The target is an ECF-subfamily RNA polymerase sigma-70 factor from Cytophagales.

Target sequence: MHQSEKEIQEEHDIIKKAIEHPEVFGFLYEKYYKQIFLFILRRIDDKATTADLASQVFLKAMLNLPKYKFQGLPFSAWLYRIATNQVNEFYRGSHFQRVVSVEDEQISNVFKEAAVPDKDKAELISKLLEELDEDEVQLLELRFFEDRPFKEVAFILDITENNAKVRTYRIIEKLKKIAKRNYEL

Starting binder: MREFESIEEMKAEFRRLAREFRERNGSPSLERYVEFVERRMADGTASASQLLGGIAMLEFELRNGERFVQ

Co-folded model of the target and the binder:
Amino acid sequence: MHQSEKEIQEEHDIIKKAIEHPEVFGFLYEKYYKQIFLFILRRIDDKATTADLASQVFLKAMLNLPKYKFQGLPFSAWLYRIATNQVNEFYRGSHFQRVVSVEDEQISNVFKEAAVPDKDKAELISKLLEELDEDEVQLLELRFFEDRPFKEVAFILDITENNAKVRTYRIIEKLKKIAKRNYEL
Amino acid sequence: MREFESIEEMKAEFRRLAREFRERNGSPSLERYVEFVERRMADGTASASQLLGGIAMLEFELRNGERFVQ
């Protein structure tokens, strides 16, 4: 999942060969499919729709692979950018309210960053999500639920790394305030 | 990866996989891409890249797609 700078470069060299040999894309598909599927599933919460959106992500990645530009980031960051766009497009074309489905380990990462005890974490996260706009939820998801470093989050959301950091730490401050209110009874 | 001696062999394999994919009620998005490639085959403009990429996508979906939906 997390890749070293050397591993990122080595994967990029393989991807360059995949442009000339499309059959190599199958290995990238197998390597990343589960990760992308689960990312989408946590935001859509319907397996059939998720499977179709995941297919769209990999189709777009395959068809646009010649346009892929190495920026020192892992290939998975580019897949997450495509996946994020597909999820956003899905909700733009529907009347459904966005869903956030998360596992306890992913929630705990937010509490660890905030240095807040993770007692009652499901309740506290629910309250936090009620205070966040959609862009803030995406930042939270990518940084903590998907454990992407800020450089990748910035790339995925097409914002500056500084913007990603500042906005993320504002979200963390909101969690600290919610936790403080909850425990000062 | 399979080696093909000709674009006609690629077309034959693509058609075979497409039939199997359709029998399993696969992804609508991949189905639209399959139809696109079939139109390119019919008008004589399908590229080796389109066929090989389509074969790779179909093979993966047939081998592994249901494993994560259930």

All structures and binding effects here are computed predictions, not laboratory measurements.

## Mutant 1: F60Y

The binder's Phe60 rests against the target's Tyr29 and Glu30. Is F60Y bad news for binding? Yes, predicted binding suffers badly. No reliable pose emerges, perhaps because the added hydroxyl finds no room.

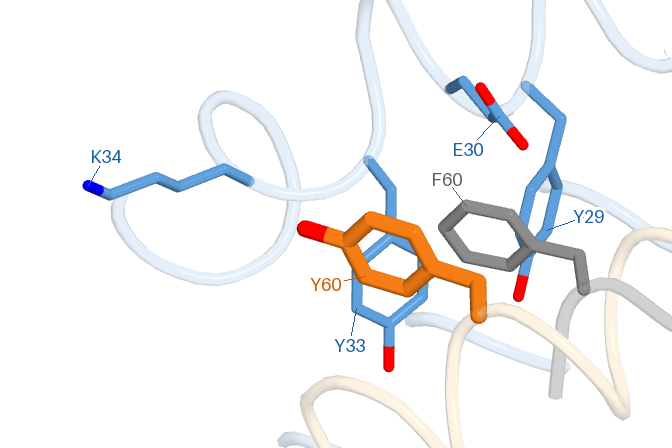
F60Y near target Tyr29 and Glu30, with the old side chain gray, the new one orange and target residues blue. Here and below, any dashes link polar atoms that lie close in one sampled model; the text counts only contacts that most of the models share.

## Mutant 2: S29Y+Q70W

Binder Ser29 hydrogen-bonds to target Asp52 and Gln56, while Gln70's backbone bonds to target Lys47. Does S29Y+Q70W weaken binding? Yes, sharply, by prediction. The binder's placement becomes uncertain. Tyrosine may crowd serine's polar niche, though either swap could be responsible.

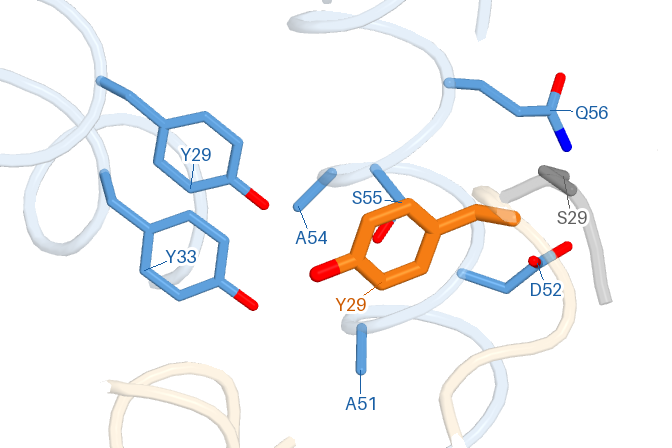
S29Y overlaid on the earlier pose, near target Asp52, Ser55 and Gln56.

## Mutant 3: N64D

Asn64, in the binder's third helix, has no lasting target contact. What is the net effect of N64D? A large loss in predicted binding. No dependable pose remains; the new negative charge may repel nearby target Glu30.

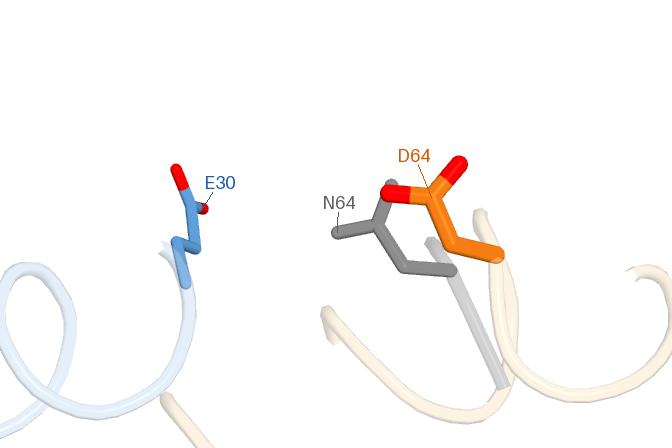
N64D beside target Glu30.

## Mutant 4: R32Y+E61R

Binder Arg32 grazes target Gln56, and Glu61 hydrogen-bonds to target Tyr29 and Ser55. Does R32Y+E61R affect binding? It seems to: computed binding weakens greatly, and the pose is unresolved. Arginine cannot accept hydrogen bonds as glutamate does, a plausible cause, although Tyr32 may contribute.

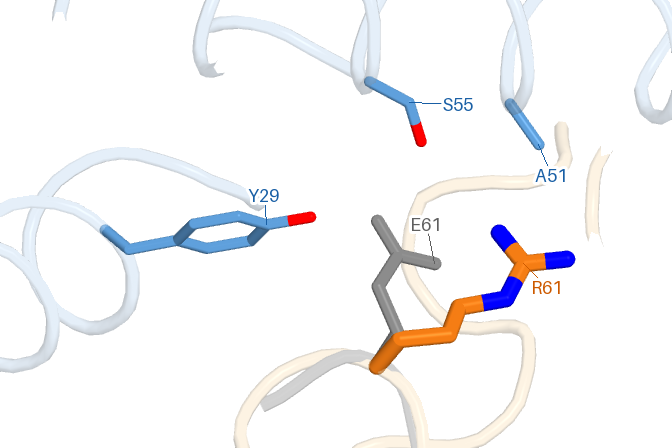
E61R overlaid on the earlier pose, near target Tyr29 and Ser55.

## Mutant 5: P28N+F68I

Binder Pro28 lies against target Asp52, and Phe68 against target Tyr33, Lys34 and Phe37. Does P28N+F68I hold on as well as before? No, it is predicted to hold less well.

The binder shifts: Asn28 meets target Ala51, Ile68 has no stable partner, and Ser27 and Ser29 lose their bonds to Asp52. New backbone bonds to target Ser55 apparently cannot compensate. Losing either the rigid proline or the broad ring could start the slide.

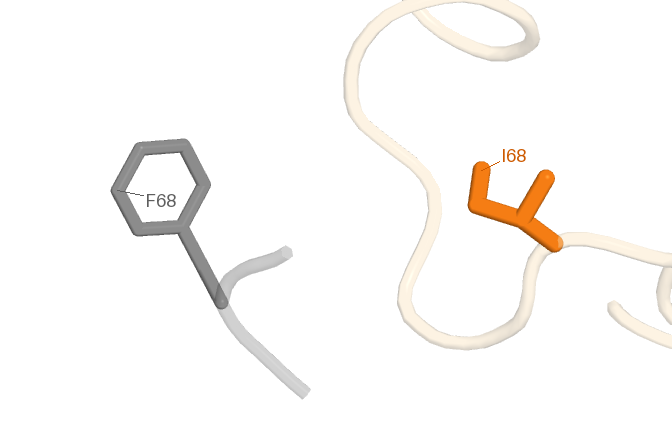
F68I with the old binder overlaid on the new pose and no target residue close enough to draw.

## Mutant 6: F60T+V69M

Binder Phe60 contacts target Tyr29 and Glu30, while Val69 only brushes target Phe37, Lys47 and Ala51. Does F60T+V69M spell trouble? No, predicted binding rises, and this mutant becomes the current lead.

Thr60 keeps both partners, Met69 settles against Lys47, and binder Asn64 now reaches target Tyr33. A smaller residue at 60 and a longer one at 69 may seat the helix better, but their contributions cannot be separated.

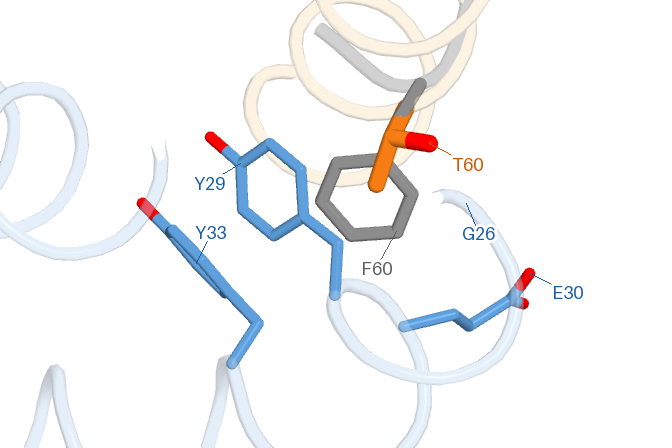
F60T near target Tyr29, Glu30 and Tyr33.

## Mutant 7: M57F+T60I

Binder Met57 nestles among target Phe25, Tyr29, Phe58, Leu59 and Met62; Thr60 touches Tyr29 and Glu30. Does M57F+T60I weaken the current lead's binding? No, predicted binding looks about the same, and neither swap is kept.

Phe57 retains all its partners but Phe25, and Ile60 adds target Gly26. Elsewhere, binder Leu30 and Met69 gain contacts while Met1, Ser27 and Pro28 lose some, so the changes may cancel.

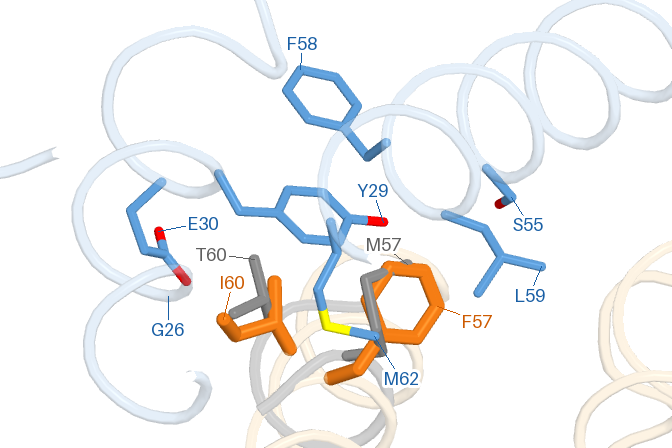
M57F+T60I among target Gly26, Tyr29, Phe58, Leu59 and Met62.

## Mutant 8: S49E

Binder Ser49 skims target Pro22. What does S49E do on balance? It brings a large predicted loss. Glu49 actually packs against Pro22, so contacts alone do not explain this; placing a charge beside a nonpolar surface may be costly.

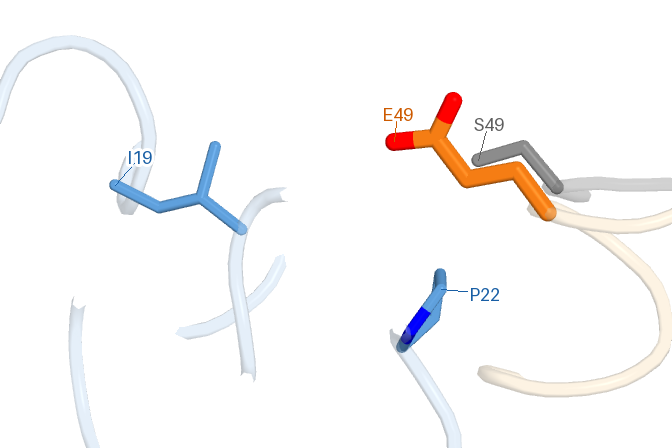
S49E beside target Ile19 and Pro22.

## Mutant 9: M1N+E61F

Binder Met1 leans on target Glu23 and Val24, and Glu61 bonds to target Tyr29 and Ser55. Does M1N+E61F alter binding? Apparently so: predicted binding falls steeply, with no trustworthy pose. A greasy chain and a hydrogen-bond acceptor disappear together, and either could matter.

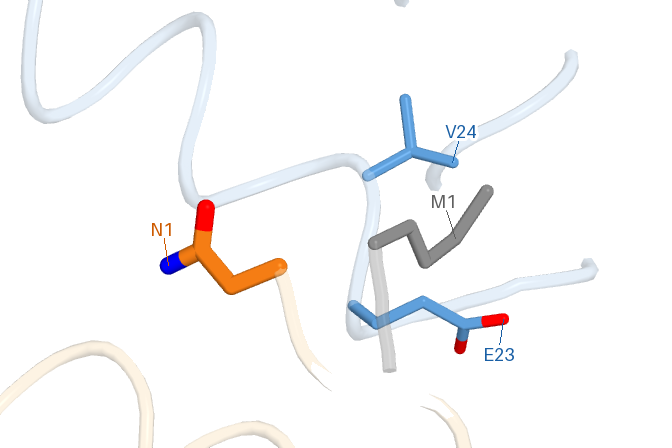
M1N beside target Glu23 and Val24.

## Mutant 10: R63Q

Binder Arg63 forms a salt bridge with target Glu30. Does R63Q grip as well as the current lead? No, its modelled grip is far weaker. Shorter, neutral Gln63 hardly reaches Glu30, suggesting that the charge pairing is important.

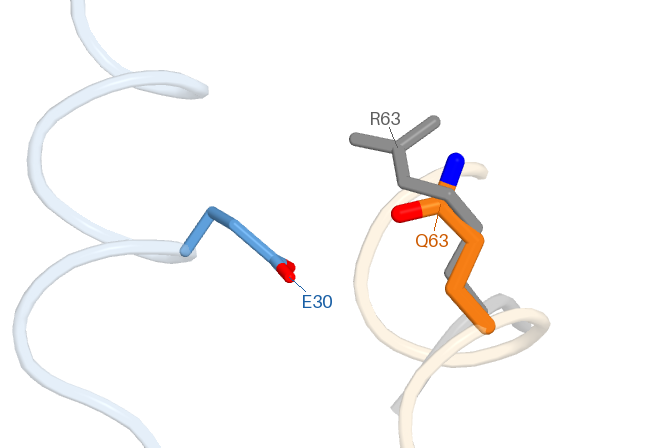
R63Q beside target Glu30.

## Mutant 11: S29R+E61K

Binder Ser29 bonds to target Asp52 and Gln56, and Glu61 to target Tyr29 and Ser55. Is S29R+E61K bad news? Yes, predicted binding suffers.

The binder adopts another pose, with Arg29 bonding to the target backbone at Ala18, Ile19 and Met62, and Lys61 lying on target Leu59. Long, positive side chains probably fit the original polar sites poorly.

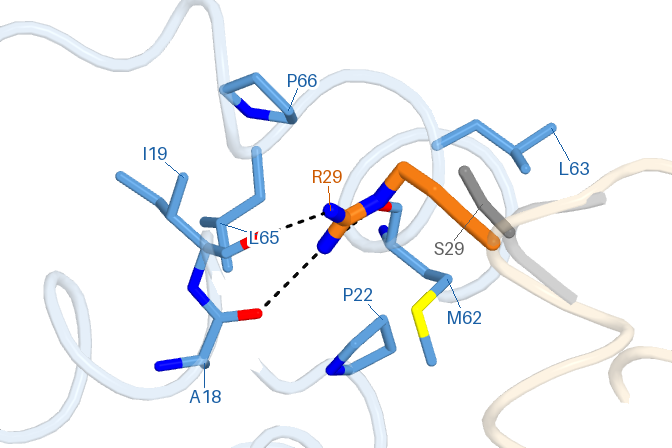
S29R near target Ala18, Ile19 and Met62, with the old binder overlaid on the new pose.

## Mutant 12: L52H+E61I

Binder Leu52 touches target Glu23, while Glu61 bonds to target Tyr29 and Ser55. Does L52H+E61I weaken binding? No, computed binding is roughly unchanged, and the current lead stays.

The pose differs, however: His52 hydrogen-bonds to Tyr29 and rests on target Tyr33, while Ile61 meets target Leu59. These contacts may offset the lost bonds, but say little about replacing Glu61 in the original pose.

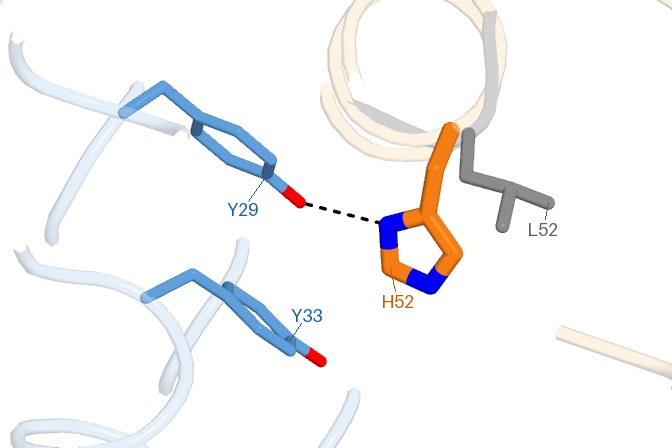
L52H near target Tyr29 and Tyr33, with the old binder overlaid on the new pose.

## Mutant 13: S27H

Ser27, in a binder loop, hydrogen-bonds to target Asp52 and Ser55. What is the net result of S27H? A heavy loss of predicted binding. No convincing pose is found, possibly because histidine's ring cannot fit where the small hydroxyl sits.

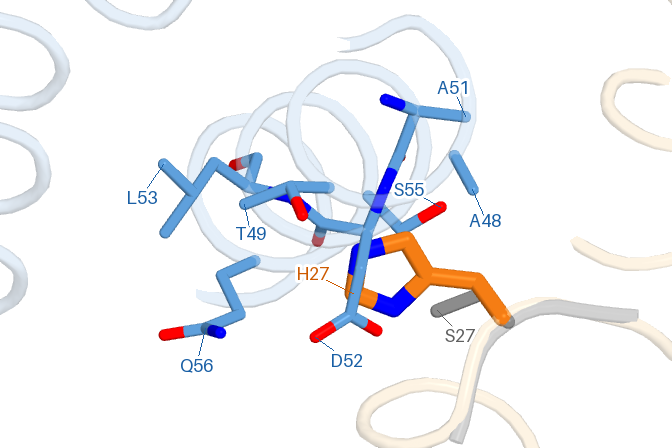
S27H overlaid on the earlier pose, near target Asp52 and Ser55.

## Mutant 14: N64A

In the current lead, Asn64 sits against target Tyr33. Does N64A make a difference? It seems to: predicted binding weakens. Ala64 still touches Tyr33, but its lone methyl probably covers less of the ring.

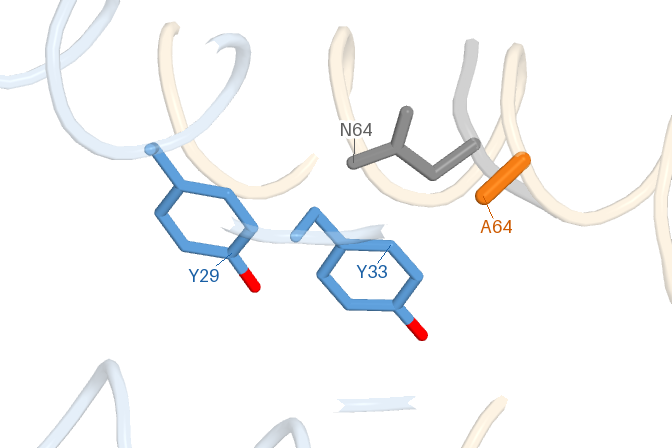
N64A near target Tyr29 and Tyr33.

## Mutant 15: E61W+M69Q

Binder Glu61 bonds to target Tyr29 and Ser55, and Met69 lies along target Lys47. Does E61W+M69Q hold on as well? No, it is expected to hold far less well.

In a changed pose, Trp61 scarcely touches target Leu59 and Gln69 has no consistent partner. Bulk at 61, polarity at 69 or both may dislodge the helix.

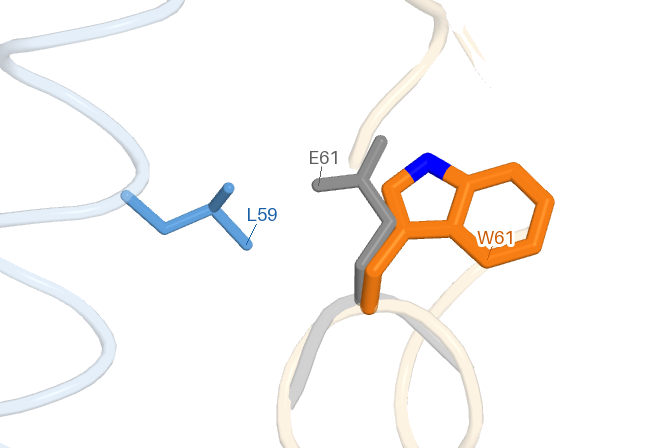
E61W near target Leu59, with the old binder overlaid on the new pose.

## Mutant 16: M1R

Binder Met1 covers target Glu23 and Val24. Is M1R a setback? Yes, predicted binding drops severely, leaving the pose uncertain. Although arginine might seem a match for Glu23, methionine's nonpolar packing appears to matter more.

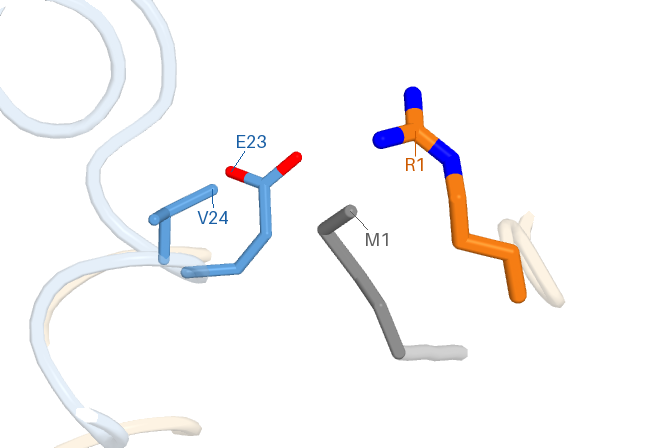
M1R overlaid on the earlier pose, beside target Glu23 and Val24.

## Mutant 17: N64V

Binder Asn64 contacts target Tyr33. Does N64V weaken binding? No, it greatly strengthens predicted binding, and this mutant becomes the current lead.

Val64 keeps the Tyr33 contact, while binder Ser27 loses its bond to target Ser55. The contacts alone do not explain the gain, but valine plausibly offers the ring more nonpolar surface than alanine, without asparagine's polarity or aspartate's charge.

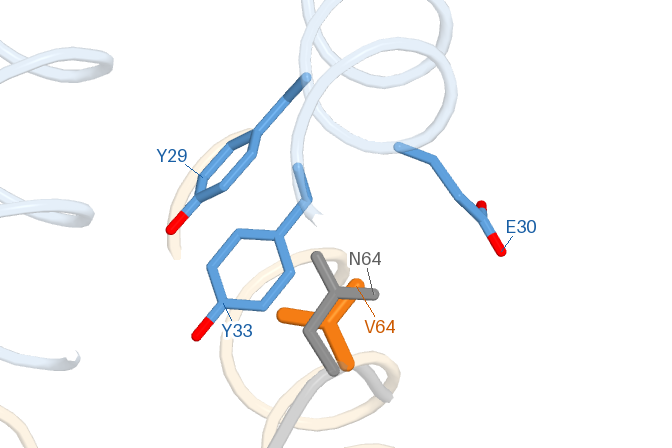
N64V near target Tyr29, Glu30 and Tyr33.

## What the predictions favor

The best design overall carries F60T+N64V+V69M and is predicted to bind far better than the starting binder.

Final binder: MREFESIEEMKAEFRRLAREFRERNGSPSLERYVEFVERRMADGTASASQLLGGIAMLETELRVGERFMQ

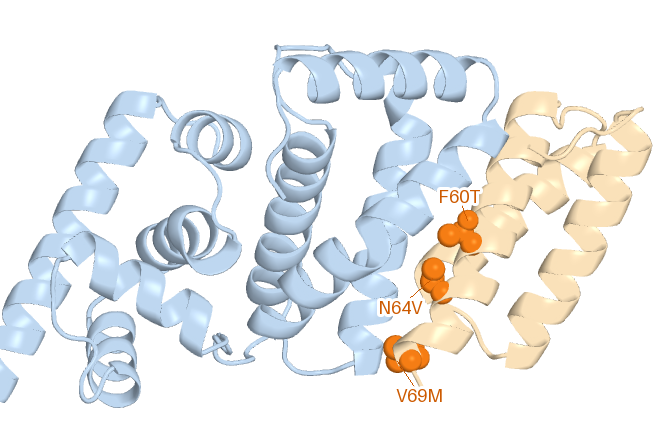
The final complex, with the target pale blue, the binder pale orange and side chains that differ from the start as orange spheres.

The predictions favor nonpolar packing across the target's helices. Binder Met57 and Tyr33 cover the patch around target Leu59 and Met62, Phe68 and Met69 flank target Phe37, and Met1 covers Glu23 and Val24. The clearest gain comes from a compact, branched hydrophobic residue at binder position 64, against target Tyr33. Threonine suits position 60, though it is only tested alongside Met69.

Polar partners complete the modelled interface: small serines at binder positions 27 and 29 for target Asp52, Glu61 for target Tyr29 and Ser55, and arginines at 63 and 67 for target Glu30.

On the binder, the predictions argue against negative charge at 49 or 64, alanine at 64, tyrosine at 60, arginine at 1, histidine at 27 and a neutral replacement for Arg63. Replacing Ser29, Glu61 or Phe68 also looks risky, although that evidence comes only from paired swaps.